User: The target is an RpiB/LacA/LacB family sugar-phosphate isomerase from the Patescibacteria group.

Target sequence: MNHKPPIFIGADHAGWELKQAIKKYFFDSGYDVTDFGNLDLDPNDDYPDFALAVAQNVAAVENARGFLFCGSAQGMVMCANKVKGIRAALGWSINAARSSRRHNDANILCLPARDLALSLARQIVDLWLFTPKSSEERHARRVQKIAEYEAQQTN

Starting minibinder: MEEIIEELKEILDKAEKAAAKMARVAPEMGLQGVDKDVTDRFEDLLFEFLDVLDDLDDIIEELEQ

Predicted starting complex, target first:
Amino acid sequence: MNHKPPIFIGADHAGWELKQAIKKYFFDSGYDVTDFGNLDLDPNDDYPDFALAVAQNVAAVENARGFLFCGSAQGMVMCANKVKGIRAALGWSINAARSSRRHNDANILCLPARDLALSLARQIVDLWLFTPKSSEERHARRVQKIAEYEAQQTN
Amino acid sequence: MEEIIEELKEILDKAEKAAAKMARVAPEMGLQGVDKDVTDRFEDLLFEFLDVLDDLDDIIEELEQ
């Protein structure tokens, strides 16, 4: 397994500082990181601009992984999941992050910056990036139902 | 029974933090010049450990039912 996939990141103003810290952490760790913004701290920005940019690029690049940072991360999850092929999950704990990979084959993790210290966020992203999806049939079956619904949509 | 479940959750939390640390250490081994054979075996151990964590999750879930 290649545990250094291309990484796409984005954050609104509430997640911006955490994004900058994690971006540096990934760079120092040898990852190929593309930052879709915001590139500057702008208290008036809107999270969908960043969620959609990251989600569309993760959907377009095989084996890519995305990280989205904002206050609660709820809107980031909702918005990213509108993009076909995206399974965005909320990463508020190490257990939640691991489960999102093992059970749900998540390809985007959304981090609630208001609730995460940097040290915990590092642990979360390290384990999430390393964790392969489970080989258990029941998880694959459930994820396939999501994919079948997406295939039926006109968009 | 609730005390046992809480102790198992504490065990899981500590084990998940250990797994996260292993995930950080694994690439560092390569950067430090550790033989690829050894680093590959360490990564395989982490994959096995993740399966153990899944089983512990399942046990806790069954006890909560």

All structures and binding outcomes here are computed predictions, not measurements.

Identify the impact of Glu16Asp/Leu50Asn on this binder's binding strength.

Expert: Predicted binding strength falls sharply. In the starting design, our reference, Glu16 hydrogen-bonds to target Asn95 and forms a salt bridge with target Arg98, while Leu50 rests against target Thr131. The candidate cannot be placed reliably, and neither edit can be blamed alone.

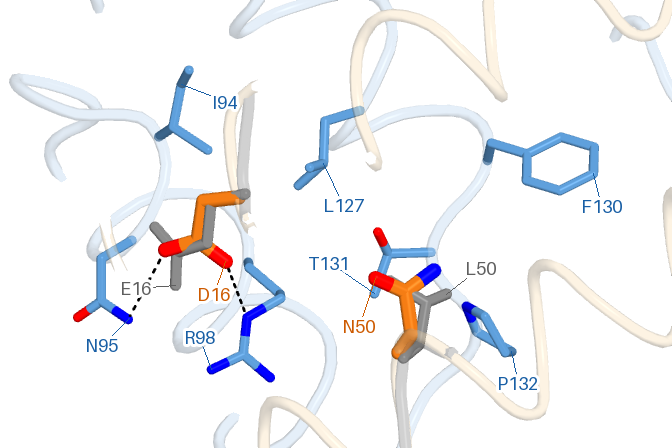
Glu16Asp/Leu50Asn near target Asn95, Arg98 and Thr131, with old side chains gray, new ones orange and target residues blue. Only one of the repeated predictions is pictured each time, with dashes for its possible hydrogen bonds; some don't hold up in repeat predictions, and the text doesn't count them.

User: Would Ala20Ile/Ala23Trp help or hurt the interaction?

Expert: Hurt, badly, according to the prediction. Binder Ala20 lies against target Gln123, and binder Ala23 against target Asp126, Leu127 and Phe130. No dependable binding arrangement emerges, perhaps because the first helix sits too close to the target to fit larger side chains.

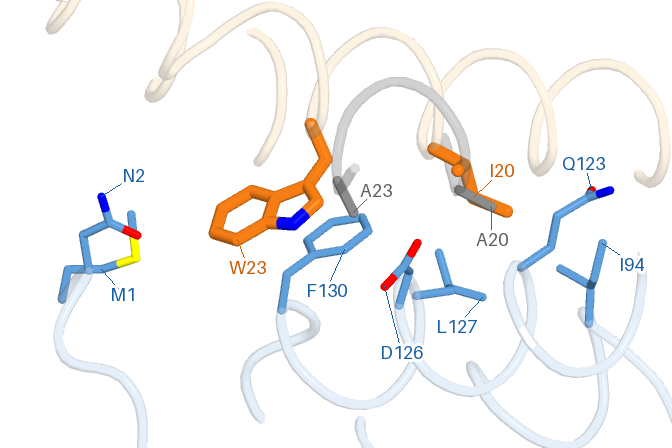
Ala20Ile/Ala23Trp beside target Gln123, Asp126, Leu127 and Phe130.

User: Is Ala19Met/Asp51Gln expected to increase affinity?

Expert: No; a decrease is expected. Methionine adds bulk where binder Ala19 meets target Leu127, and glutamine removes the charge pairing binder Asp51 with target Arg102. Either could matter, but the candidate's placement is too uncertain to tell.

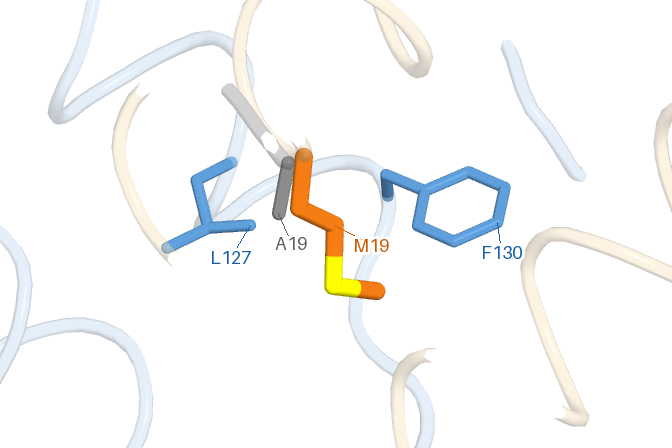
Ala19Met beside target Leu127 and Phe130.

User: Would Glu16Leu/Phe49Leu bind more weakly than the reference, or more strongly?

Expert: Probably neither; they are predicted to be roughly equal. Binder Leu16 gives up glutamate's polar bonds but lies against target Ile94, Asn95 and Arg98. Binder position 49 has no consistent target contact with either side chain. The reference stays.

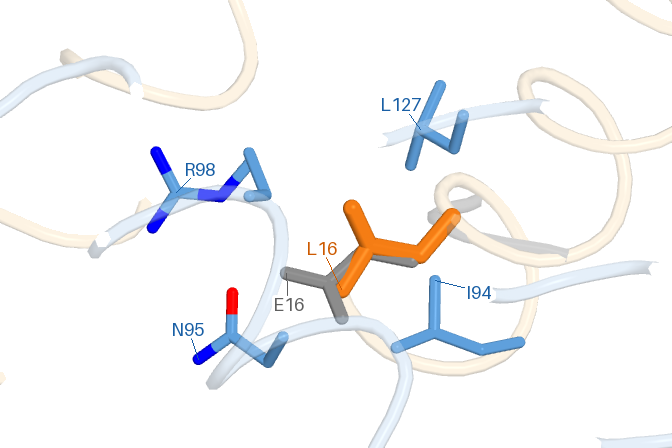
Glu16Leu among target Ile94, Asn95 and Arg98.

User: What is the impact of Leu50Glu on binding strength?

Expert: Predicted strength is essentially unaffected. Binder Glu50 keeps leucine's contact with target Thr131, hydrogen-bonds to it and forms a salt bridge with target Arg98. The cost of taking a carboxylate out of water may cancel those gains. The edit is not kept.

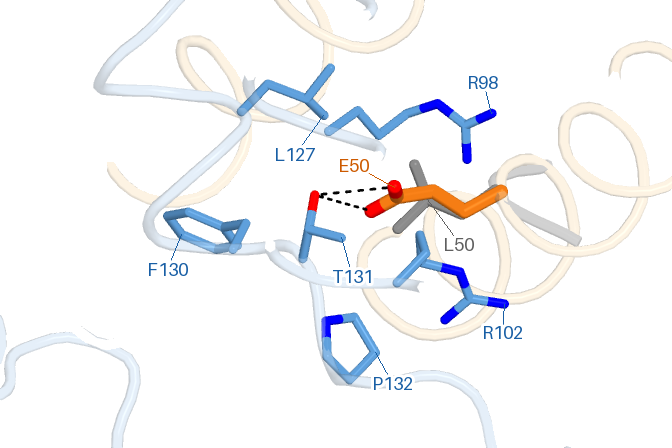
Leu50Glu near target Arg98, Arg102 and Thr131.

User: Would Asp57Asn help or hurt?

Expert: It is predicted to hurt. Binder Asp57 hydrogen-bonds to target Asn95 and pairs with the charge of target Arg98. Asparagine, similar in size but neutral, only grazes them, which plausibly loosens this end of the second helix.

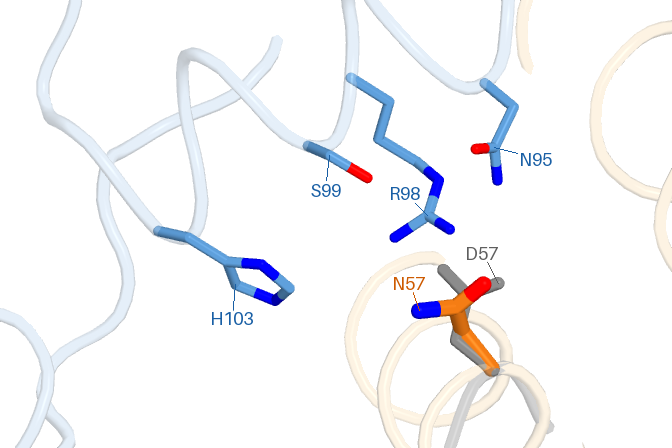
Asp57Asn near target Asn95 and Arg98.

User: Is Leu50Asp expected to raise affinity?

Expert: No; a drop is expected. Binder Asp50 trades leucine's contact with target Thr131 for salt bridges to target Arg98 and Arg102, while binder Glu43 and Leu53 lose their packing. Since glutamate is tolerated here, aspartate's shorter reach is a likelier problem than charge alone.

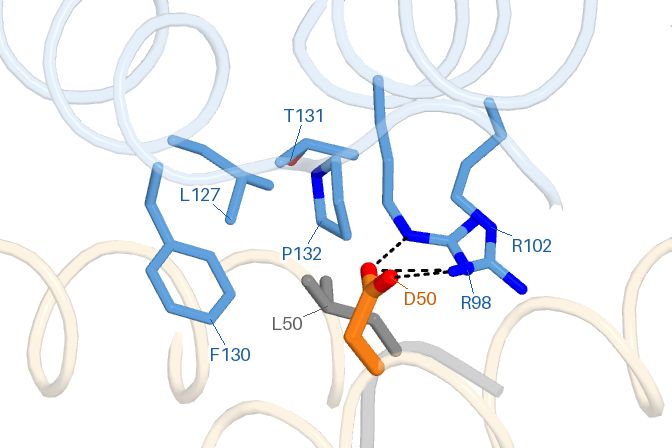
Leu50Asp near target Arg98, Arg102 and Thr131.

User: Would the Arg24Leu candidate be a weaker or stronger binder than the reference?

Expert: Much weaker, the prediction suggests, with no trustworthy placement on the target. Binder Arg24 only brushes target Tyr25 and Asp126 in the reference, so its contacts do not explain so large a loss.

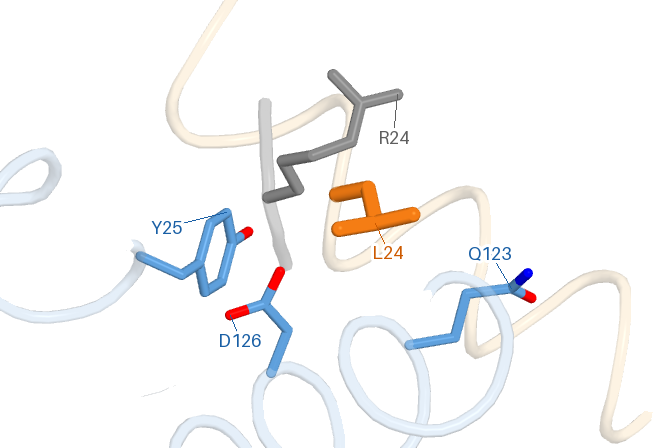
Arg24Leu beside target Tyr25, Gln123 and Asp126.

User: Identify the effect of Ala19Glu/Glu43Ser on binding strength.

Expert: Computed binding strength drops steeply, and the new contacts are uncertain. Binder Ala19 normally touches target Leu127, and binder Glu43 leans on target Phe130. A charge beside that leucine could be costly, as could serine's smaller packing surface.

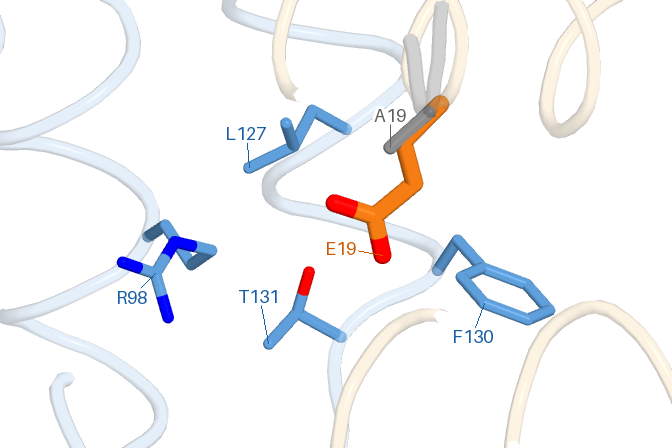
Ala19Glu near target Arg98, Leu127 and Phe130.

User: Would Glu16Leu alone help or hurt?

Expert: Neither, really, in the prediction. Binder Leu16 again covers target Ile94, Asn95 and Arg98, suggesting that nonpolar packing can stand in for glutamate's hydrogen bonds and salt bridge. The starting design remains the reference.

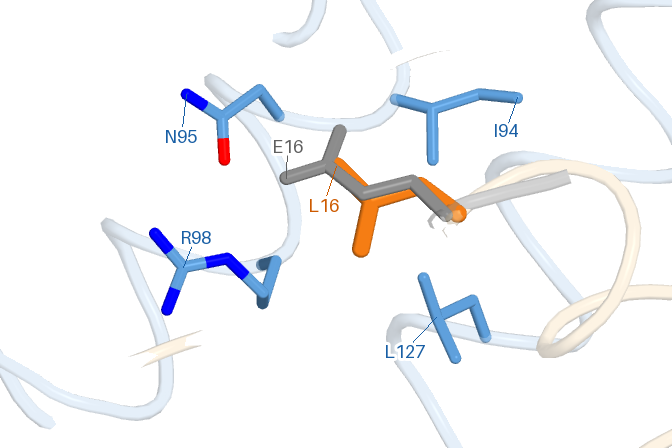
Glu16Leu beside target Ile94, Asn95, Arg98 and Leu127.

User: Should Ala20Leu/Asp57His increase affinity?

Expert: No; a large decrease is expected, without a credible bound arrangement. Leucine may crowd target Gln123 where binder Ala20 fits, and histidine may fail to replace binder Asp57's bonds to target Asn95 and Arg98. Their effects cannot be separated.

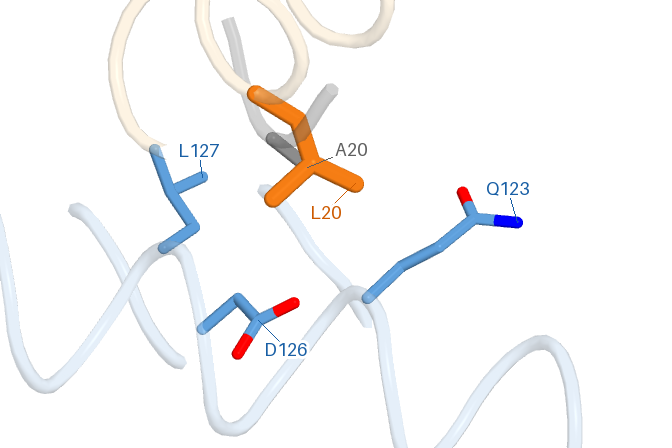
Ala20Leu beside target Gln123, Asp126 and Leu127.

User: Would Leu46Tyr make binding weaker or stronger?

Expert: Stronger, by prediction. Like leucine, binder Tyr46 rests on target Phe130, but it also hydrogen-bonds to that residue's backbone and to target Thr131. A ring tipped with a hydroxyl seems to suit this hydrophobic patch and its polar rim. This candidate becomes the reference.

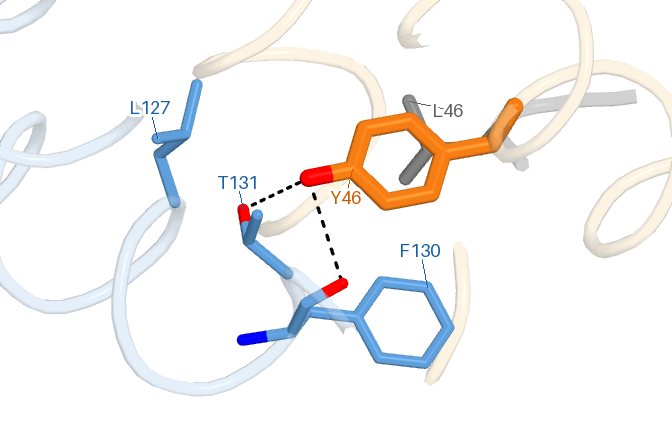
Leu46Tyr beside target Leu127, Phe130 and Thr131.

User: How does Ala26Leu/Leu53Glu affect binding strength?

Expert: Predicted strength decreases greatly. In the new reference, binder Ala26 touches target Phe130 and binder Leu53 lies along target Arg98. Crowding at the former or lost nonpolar contact at the latter could be responsible, but there is no reliable complex to inspect.

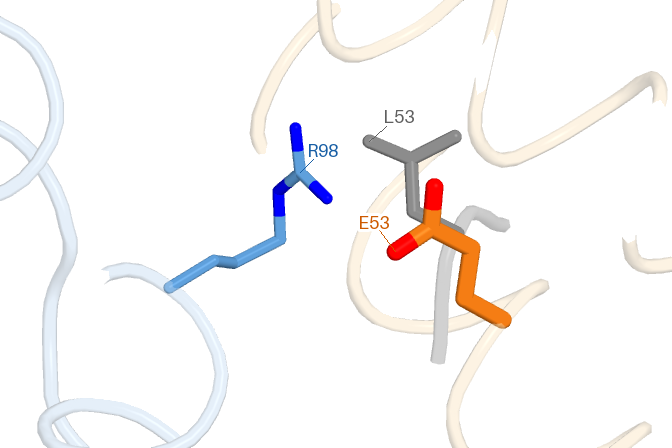
Leu53Glu beside target Arg98.

User: Would Phe47Leu/Leu50Ile help or hurt the interaction?

Expert: It is predicted to help. Binder Leu47 keeps phenylalanine's contact with target Pro132, while binder position 50 shifts from target Thr131 to target Arg98 and Arg102. Isoleucine may fit well against the arginines' hydrocarbon stems, though neither edit can take sole credit. Both join Tyr46 in the reference.

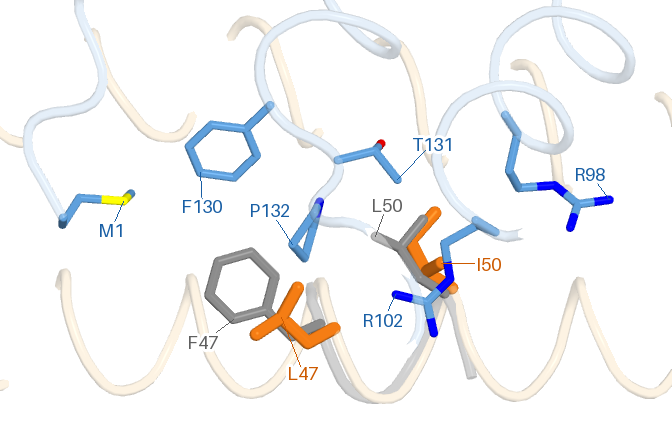
Phe47Leu/Leu50Ile near target Arg98, Arg102, Thr131 and Pro132.

User: Is Ala26Ile/Asp54Glu expected to improve affinity?

Expert: No; a large loss is expected. Binder position 26 still touches target Phe130. Binder Glu54 keeps aspartate's salt bridge to target Arg98 and gains a hydrogen bond to target His103, but loses the bridge to target Arg102. Binder Lys-free packing is not the issue I can isolate: both edits add bulk, and either may disturb the fit, as binder Glu43 and Ile50 lose some packing.

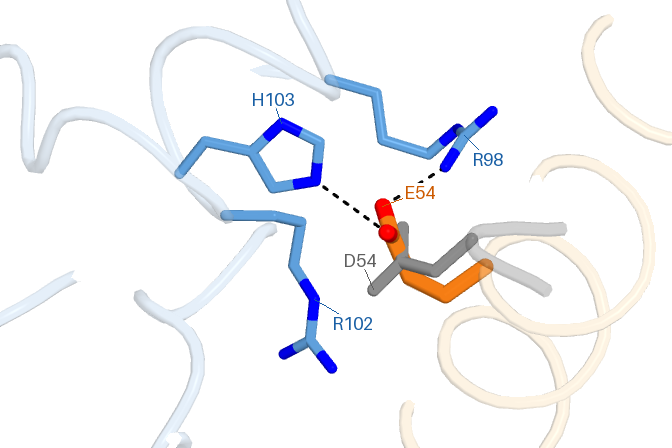
Asp54Glu among target Arg98, Arg102 and His103.

User: Would Leu12Ile/Leu47Phe bind more weakly or more strongly than the reference?

Expert: More weakly, as modelled. Binder position 12 hardly reaches the target either way, and binder position 47 still meets target Pro132. Elsewhere, binder Asp57 loses its hydrogen bond to target Asn95. The result is consistent with a preference for binder Leu47, but does not isolate it.

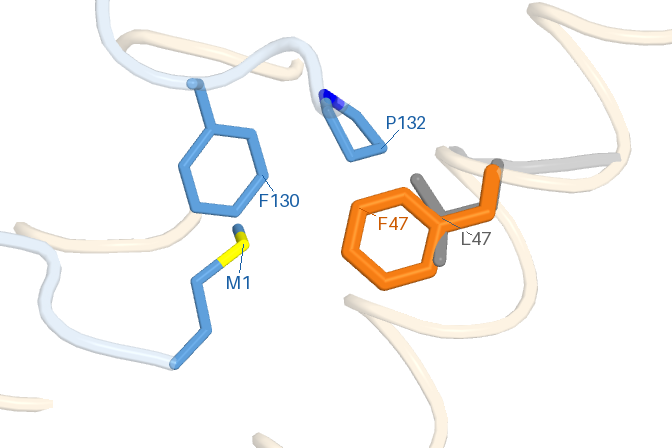
Leu47Phe near target Met1, Phe130 and Pro132.

User: Identify the impact of Val38Ile/Asp57Gln on binding strength.

Expert: Predicted strength is about the same, so the reference stands. Binder position 38 makes no lasting target contact before or after. Binder Gln57 loses the salt bridge to target Arg98 but retains the hydrogen bond to target Asn95. The shorter asparagine loses both, so reaching that target residue may matter more than charge.

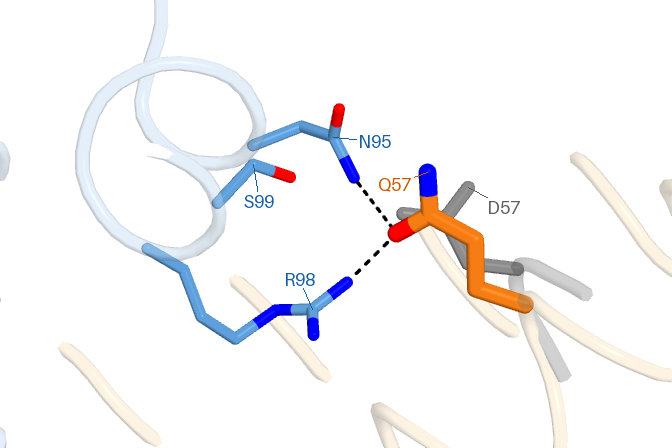
Asp57Gln near target Asn95, Arg98 and Ser99.

User: Would Pro27Ile/Glu43Lys help or hurt?

Expert: Help, according to the prediction, and both edits are kept. Binder Pro27 only skims the target, whereas Ile27 settles against target Asp126. Binder Lys43 keeps glutamate's contact with target Phe130 but leaves target Met1 and His3. Binder Arg24 now hydrogen-bonds to target Tyr25 and forms a salt bridge with target Asp126. Removing proline may let the first helix sit better, though either edit could drive the gain.

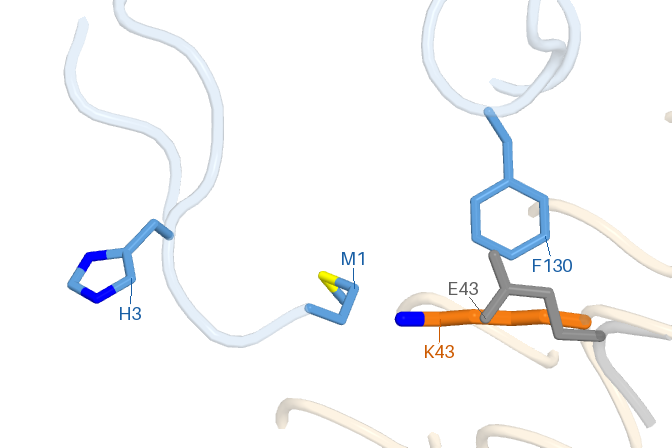
Glu43Lys near target Met1, His3 and Phe130.

User: Which design is best overall?

Expert: The one carrying Pro27Ile/Glu43Lys/Leu46Tyr/Phe47Leu/Leu50Ile. It is predicted to bind far better than the start, with a confidently modelled interface.

Final sequence: MEEIIEELKEILDKAEKAAAKMARVAIEMGLQGVDKDVTDRFKDLYLEFIDVLDDLDDIIEELEQ

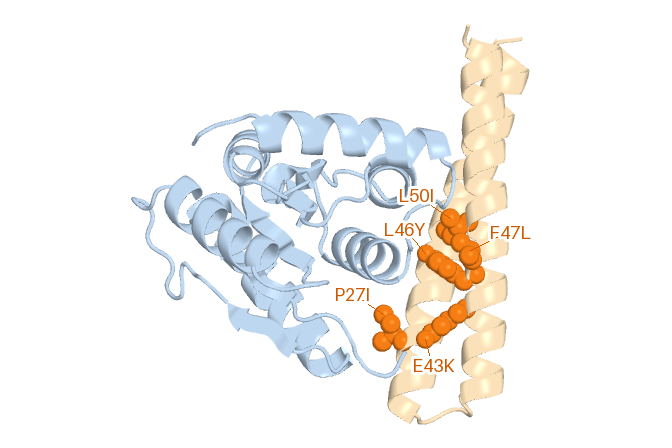
The whole final complex, with the target pale blue, the binder pale orange and side chains that differ from the start as orange spheres.

User: What does this target want from a binder?

Expert: The predictions favor close packing around target Phe130 and a mix of nonpolar and acidic side chains around target Arg98 and Arg102.

On the binder's second helix, Tyr46 has the clearest support, combining packing with hydrogen bonding. Aliphatic Leu47 and Ile50 are favored as a pair. Binder Leu53 lies along target Arg98, while binder Asp51 and Asp54 supply salt bridges to the arginine patch. Binder position 57 appears to need a polar group that bonds to target Asn95, as aspartate or glutamine does.

On the binder's first helix, position 16 accepts glutamate or leucine. Arg24 is worth keeping, and Ile27 is favored together with Lys43 on the second helix. Alanine looks safest at 19, 20, 23 and 26: every candidate enlarging them fares worse, though always with more than one edit.

The predictions disfavor leucine at binder position 24, aspartate at 50 and asparagine at 57. They also caution against adding acids simply because target arginines are nearby, since new salt bridges from binder position 50 bring no predicted gain.